# Mutating a nanobody against an Asgard cupin protein

The target was a cupin domain-containing protein from the Asgard group, possibly one domain of a longer chain.

Target sequence: MTDMKIINFNNVEPIEMVPGIFRHTLIFTNNVMMVYFDLKKDAELPMHSHPHTQMGYIVKGKLEFHIYDKKYILKSGDSYLAPSNIEHGARVIEDCIVIDVFNPARDDYK

Starting nanobody sequence: EVQLVESGGGVVQPGGSLRLSCVASRIKDEEQWMAWYRQTPGNQRDWLATINEKEFSYYADSVKGRFTVSRDNAKNTVYLQMNSLRPEDTALYYCRDMTKQYWGQGTLVTVSS

The site comprised a largely stranded stretch from target Pro14 to Pro19, nearby Arg23, the segment from Glu44 to His50, and the loop from Arg106 to Lys110. Numbering is sequential along each chain, with no antibody scheme applied. All structures and binding effects were computed, not measured. Each round mutated the parent sequence, meaning the best design so far.

## Round 1: Gln32Lys + Phe56Ile

The predicted interaction lost strength against the parent sequence. In CDR2, Phe56 had rested on target Asp108, whereas isoleucine only grazed Asp108 and Arg106. In CDR1, Gln32 had no lasting contact and lysine merely brushed target Lys110. Neighbouring binder Glu31 also lost its salt bridge to target Arg23 and its packing on Tyr109 and Lys110, which may explain the decline.

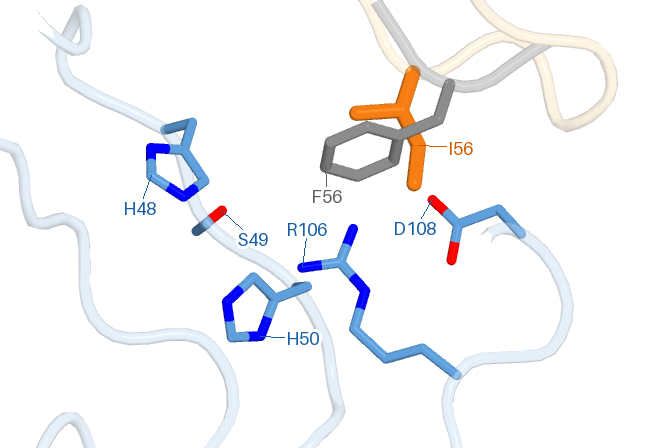
Phe56Ile near target His48, Arg106 and Asp108, with the old side chain gray, the new one orange and target residues blue. Dashes in these pictures mark polar contacts in a single prediction; the text counts only contacts that most of the models share.

## Round 2: Gln32Lys + Asn52Leu

Carrying these mutations, the modelled complex appeared far less stable, and the nanobody could not be placed reliably. Asn52 in CDR2 had hydrogen-bonded to target Asp108. A leucine side chain cannot do that, but its effect was not separable from that of Gln32Lys.

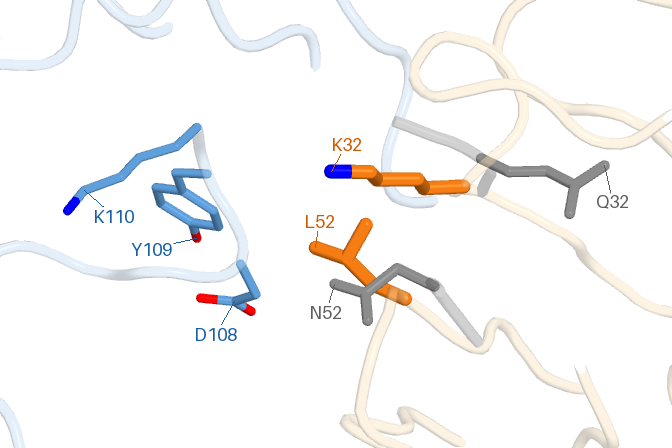
Asn52Leu + Gln32Lys, overlaid on the parent pose, near target Asp108, Tyr109 and Lys110.

## Round 3: Phe56Lys + Tyr58Ser

From what the model said, this pair likely diminished binding greatly, leaving the pose uncertain. Tyr58 in CDR2 had nestled against target Met17, Val18, Leu45 and His48. Serine is probably too small to cover this mostly nonpolar patch, and any attraction between the new Lys56 and target Asp108 did not compensate.

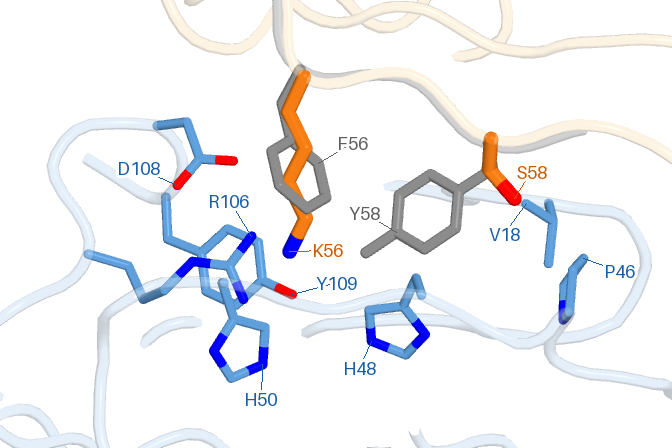
Tyr58Ser + Phe56Lys, overlaid on the parent pose, near target Val18, His48 and Asp108.

## Round 4: Phe56Val + Tyr58Asp

This variant was expected to bind much more weakly than the parent sequence, and no dependable pose emerged. Both CDR2 rings were gone. Aspartate would bring a charge toward target Val18 and Leu45, where shedding its water is presumably costly.

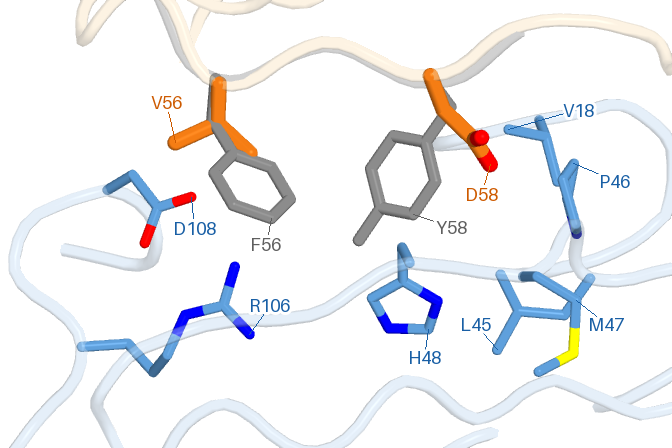
Tyr58Asp + Phe56Val, overlaid on the parent pose, near target Val18, Leu45 and Asp108.

## Round 5: Glu30Ser + Phe56Thr

In summary, the prediction was a large setback, with the binding geometry unresolved. Glu30 in CDR1 had made no persistent contact, so losing the Phe56 ring beside target Asp108 seemed the likelier cause. An indirect effect on CDR1 remained possible.

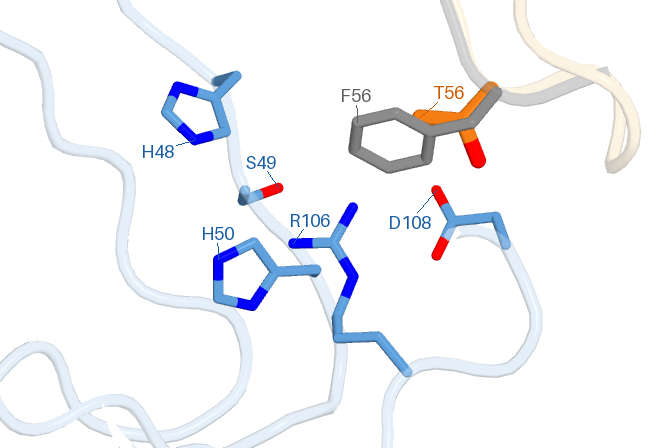
Phe56Thr, overlaid on the parent pose, near target His48, Arg106 and Asp108.

## Round 6: Tyr58Gln + Tyr59Val

Against the parent sequence, predicted binding was far weaker, without a trustworthy pose. Tyr59 had only skimmed target Pro46, while Tyr58 packed extensively. Suspicion therefore fell mainly on Gln58, whose flexible polar chain is a poor substitute for a flat ring.

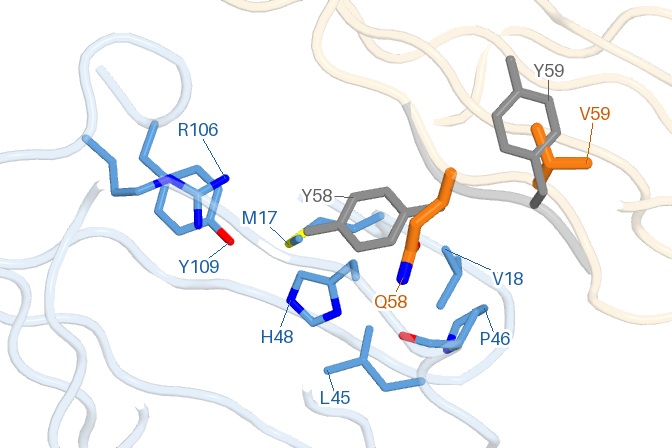
Tyr58Gln + Tyr59Val, overlaid on the parent pose, near target Met17, Leu45 and Pro46.

## Round 7: Phe56Leu + Tyr58His

The computed interaction lost much of its strength, and the model settled on no clear arrangement. Leucine kept position 56 hydrophobic and histidine kept a ring at 58. Those similarities were insufficient, perhaps because the original packing depended on exact size and shape.

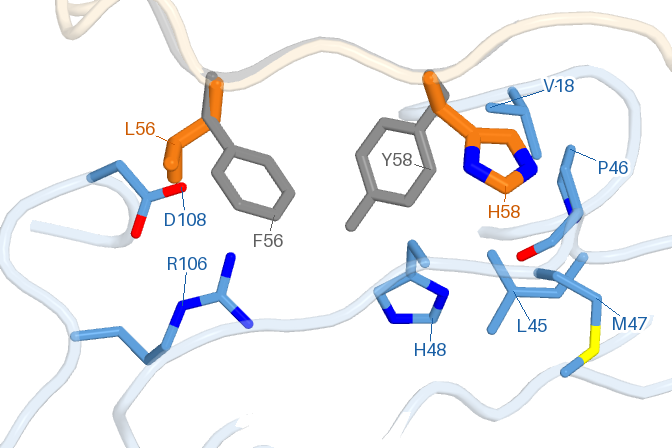
Tyr58His + Phe56Leu, overlaid on the parent pose, near target Val18, His48 and Asp108.

## Round 8: Phe56His + Tyr58Asn

With this pair, the predicted complex appeared much less stable and could not be positioned with confidence. Both replacements were smaller and more polar, plausibly weakening the packing on target Asp108 and on the patch around Val18 and Leu45.

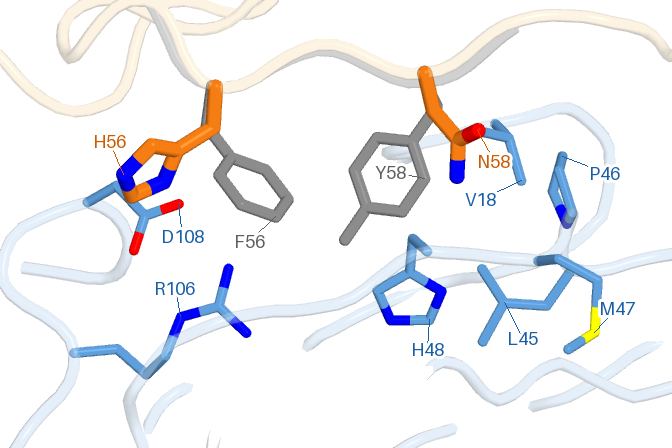
Tyr58Asn + Phe56His, overlaid on the parent pose, near target Val18, Leu45 and Asp108.

## Round 9: Asn52His + Lys54Tyr

The model suggested that these mutations sharply diminished binding, and it gave no reliable pose. Both CDR2 residues had met target Asp108, Asn52 by a hydrogen bond and Lys54 by packing. The new rings may have fitted poorly there, and a positive charge beside the acidic loop was also removed.

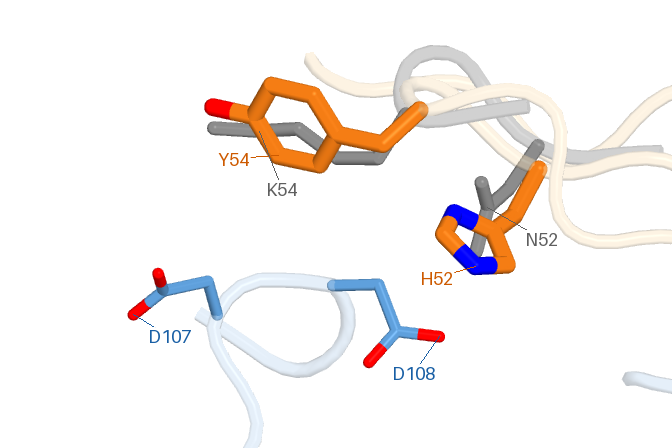
Lys54Tyr + Asn52His, overlaid on the parent pose, near target Asp107 and Asp108.

## Round 10: Glu31Asp + Met98Tyr

One would have expected this variant to bind far more weakly, and its placement was unclear. Aspartate keeps the charge of Glu31 but is shorter, so it may not have reached target Arg23. In CDR3, tyrosine might have crowded target Glu16 and Val18, where Met98 had lain.

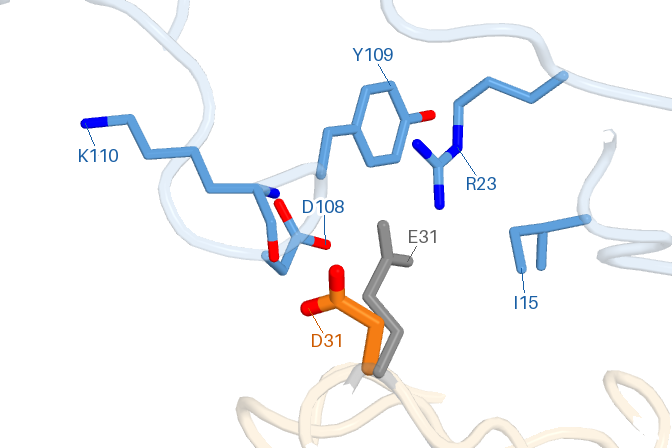
Glu31Asp, overlaid on the parent pose, near target Arg23, Tyr109 and Lys110.

## Round 11: Glu31Ile + Trp33Val

The computed result was a setback. Ile31 made no sustained contact, giving up the salt bridge to target Arg23. In CDR1, Trp33 had spanned target Ile15, Met17 and Tyr109, while valine reached only Ile15. CDR2 gained packing on target Met17, Pro46 and His48, but CDR3 lost contact with Ile15 and Val18. The missing salt bridge and the unfilled space could both have contributed.

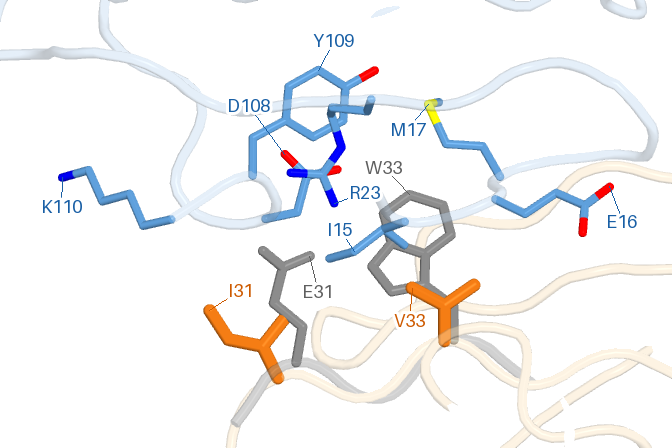
Trp33Val + Glu31Ile near target Ile15, Met17, Arg23 and Tyr109.

## Round 12: Trp33Val + Tyr58Phe

Relative to the parent sequence, modelled binding was much weaker, with no credible pose. Phenylalanine lacks only the hydroxyl of Tyr58, which had shown no hydrogen bond to the target, so the contacts did not readily explain the size of the drop. Shrinking Trp33 simultaneously may have left too little support around target Met17.

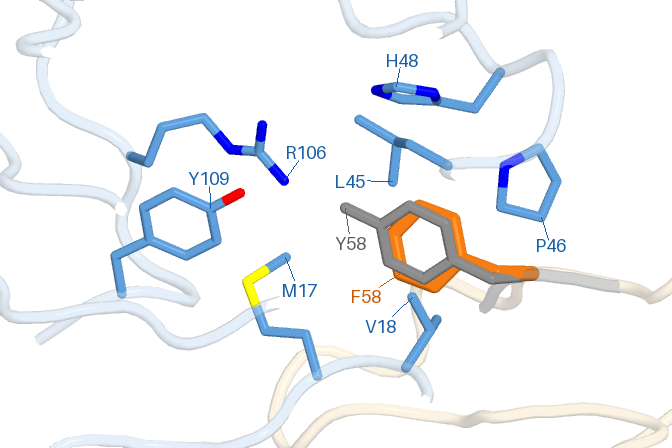
Tyr58Phe, overlaid on the parent pose, near target Met17, Val18, Leu45 and His48.

## Round 13: Tyr59Thr + Met98Asn

The predicted interaction gained strength, and this variant became the parent sequence. Asn98 traded methionine's packing on target Glu16 and Val18 for a hydrogen bond to the Glu16 backbone. A small amide suits an accessible strand backbone, making this a plausible, though not isolated, source of the gain. Thr59 grazed target Pro46 as tyrosine had. Elsewhere, binder Phe56 gained packing on target His48, while framework Asp61 came near the like-charged target Glu44.

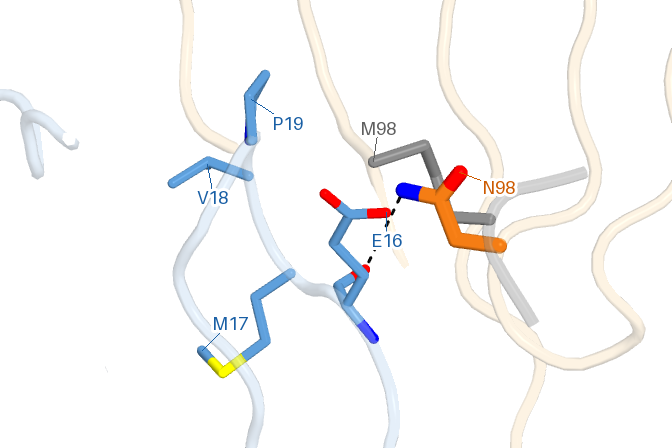
Met98Asn beside target Glu16, Met17 and Val18.

## Round 14: Thr50Tyr + Lys54Asp

Carrying these mutations, the modelled complex appeared far less stable than the new parent sequence and had no well-defined pose. Thr50 in CDR2 had hydrogen-bonded to the target Met17 backbone, a close approach that tyrosine probably could not reproduce. Asp54 would also place a negative charge beside target Asp108.

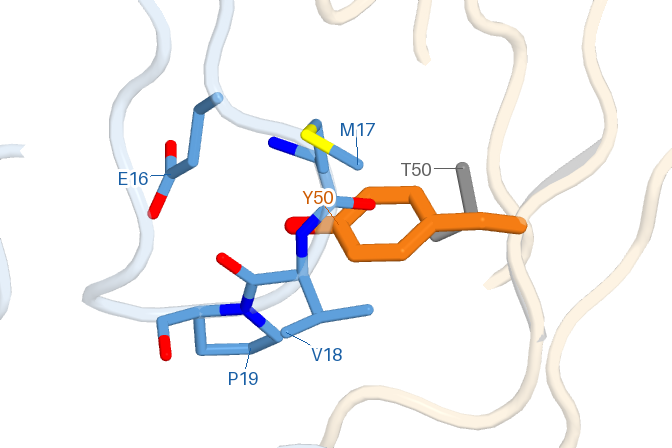
Thr50Tyr, overlaid on the parent pose, near target Glu16, Met17 and Val18.

## Round 15: Trp33Ile + Lys54His

According to the model, this pair likely diminished binding. Ile33 kept target Ile15 and Met17 but not Tyr109, which binder Glu31 also released. His54 still lay against target Asp108, though probably uncharged. Binder Phe56 shifted from target His48 to Pro51 and Asp108, and Tyr58 from Met17 to Pro46. Leaving Tyr109 uncovered may have been part of the cost.

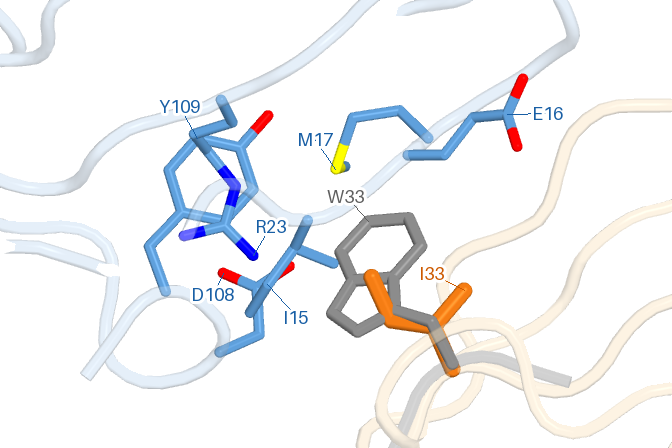
Trp33Ile near target Ile15, Met17 and Tyr109.

## Round 16: Glu31Trp + Thr50Phe

Much weaker binding was expected of this variant, whose pose remained undetermined. Glu31 had paired with target Arg23 and packed on Ile15 and Tyr109, while Thr50 bonded to the Met17 backbone. Bulky aromatics could reproduce neither polar contact and may also have clashed.

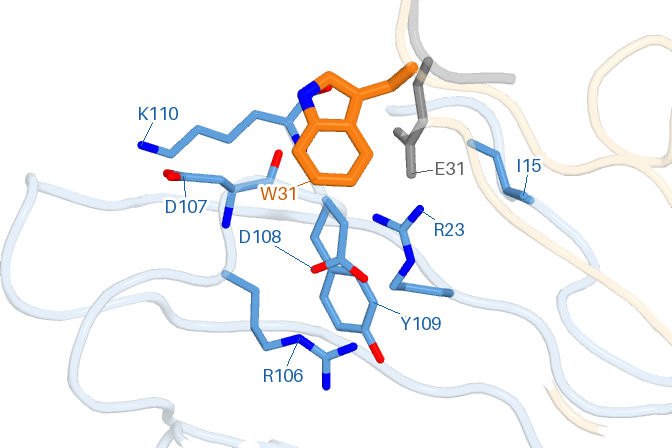
Glu31Trp, overlaid on the parent pose, near target Ile15, Arg23 and Tyr109.

## Round 17: Trp33Val + Asn52Leu

The prediction was an improvement, and both mutations were carried forward. Val33 touched only target Ile15. Leu52 gave up the hydrogen bond to target Asp108 but packed on Met17, Asp108 and Tyr109, taking over surface that Trp33 had covered. Each mutation had fared poorly with other partners, suggesting that valine made room and leucine filled it. Those earlier rounds used a different parent sequence, however, so this coupling remained an inference.

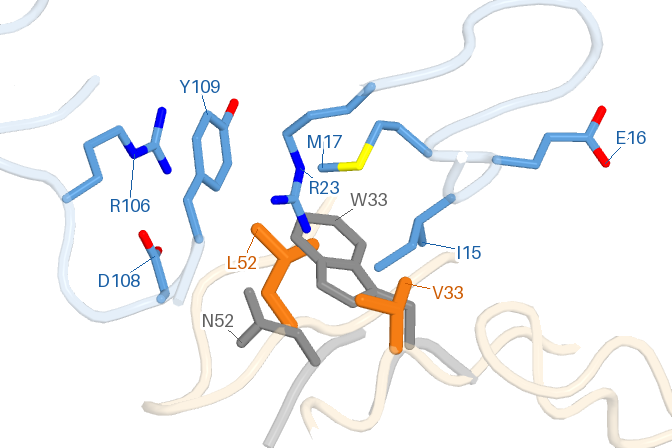
Trp33Val + Asn52Leu near target Ile15, Met17, Asp108 and Tyr109.

## The resulting design

The best design carried Trp33Val + Asn52Leu + Tyr59Thr + Met98Asn. It was predicted to bind far better than the starting nanobody, with a confidently modelled interface.

Final nanobody sequence: EVQLVESGGGVVQPGGSLRLSCVASRIKDEEQVMAWYRQTPGNQRDWLATILEKEFSYTADSVKGRFTVSRDNAKNTVYLQMNSLRPEDTALYYCRDNTKQYWGQGTLVTVSS

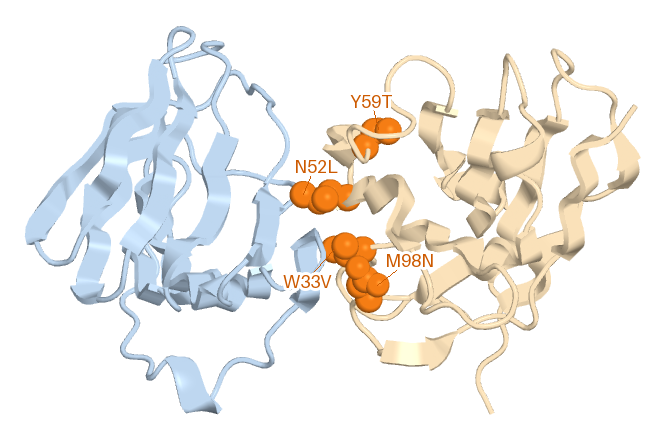
The whole final complex, with the target pale blue, the nanobody pale orange and the mutated side chains as orange spheres.

## What this target wants from a binder

The predictions favored nonpolar cover over target Ile15, Met17 and Tyr109, best supplied by binder Val33 and Leu52 together. They also favored keeping aromatic Tyr58 against target Met17, Val18, Leu45 and His48, and Phe56 against His48 and His50. Framework Trp47, never mutated, covered target Val18, Pro19 and Pro46.

The preferred polar contacts came from small binder side chains bonding to target backbone, Thr50 to Met17 and Asn98 to Glu16. Around these, binder Glu31 formed a salt bridge with target Arg23, Arg96 formed one with Glu16, Lys54 lay against Asp108, and Lys64 bonded to the Met47 backbone.

The predictions disfavored replacing Glu31, Lys54, Phe56 or Tyr58, placing large rings at 50 or 98, and shrinking Trp33 without filling the space. Because every mutation was tried as part of a pair, these preferences are better supported for combinations than for single residues.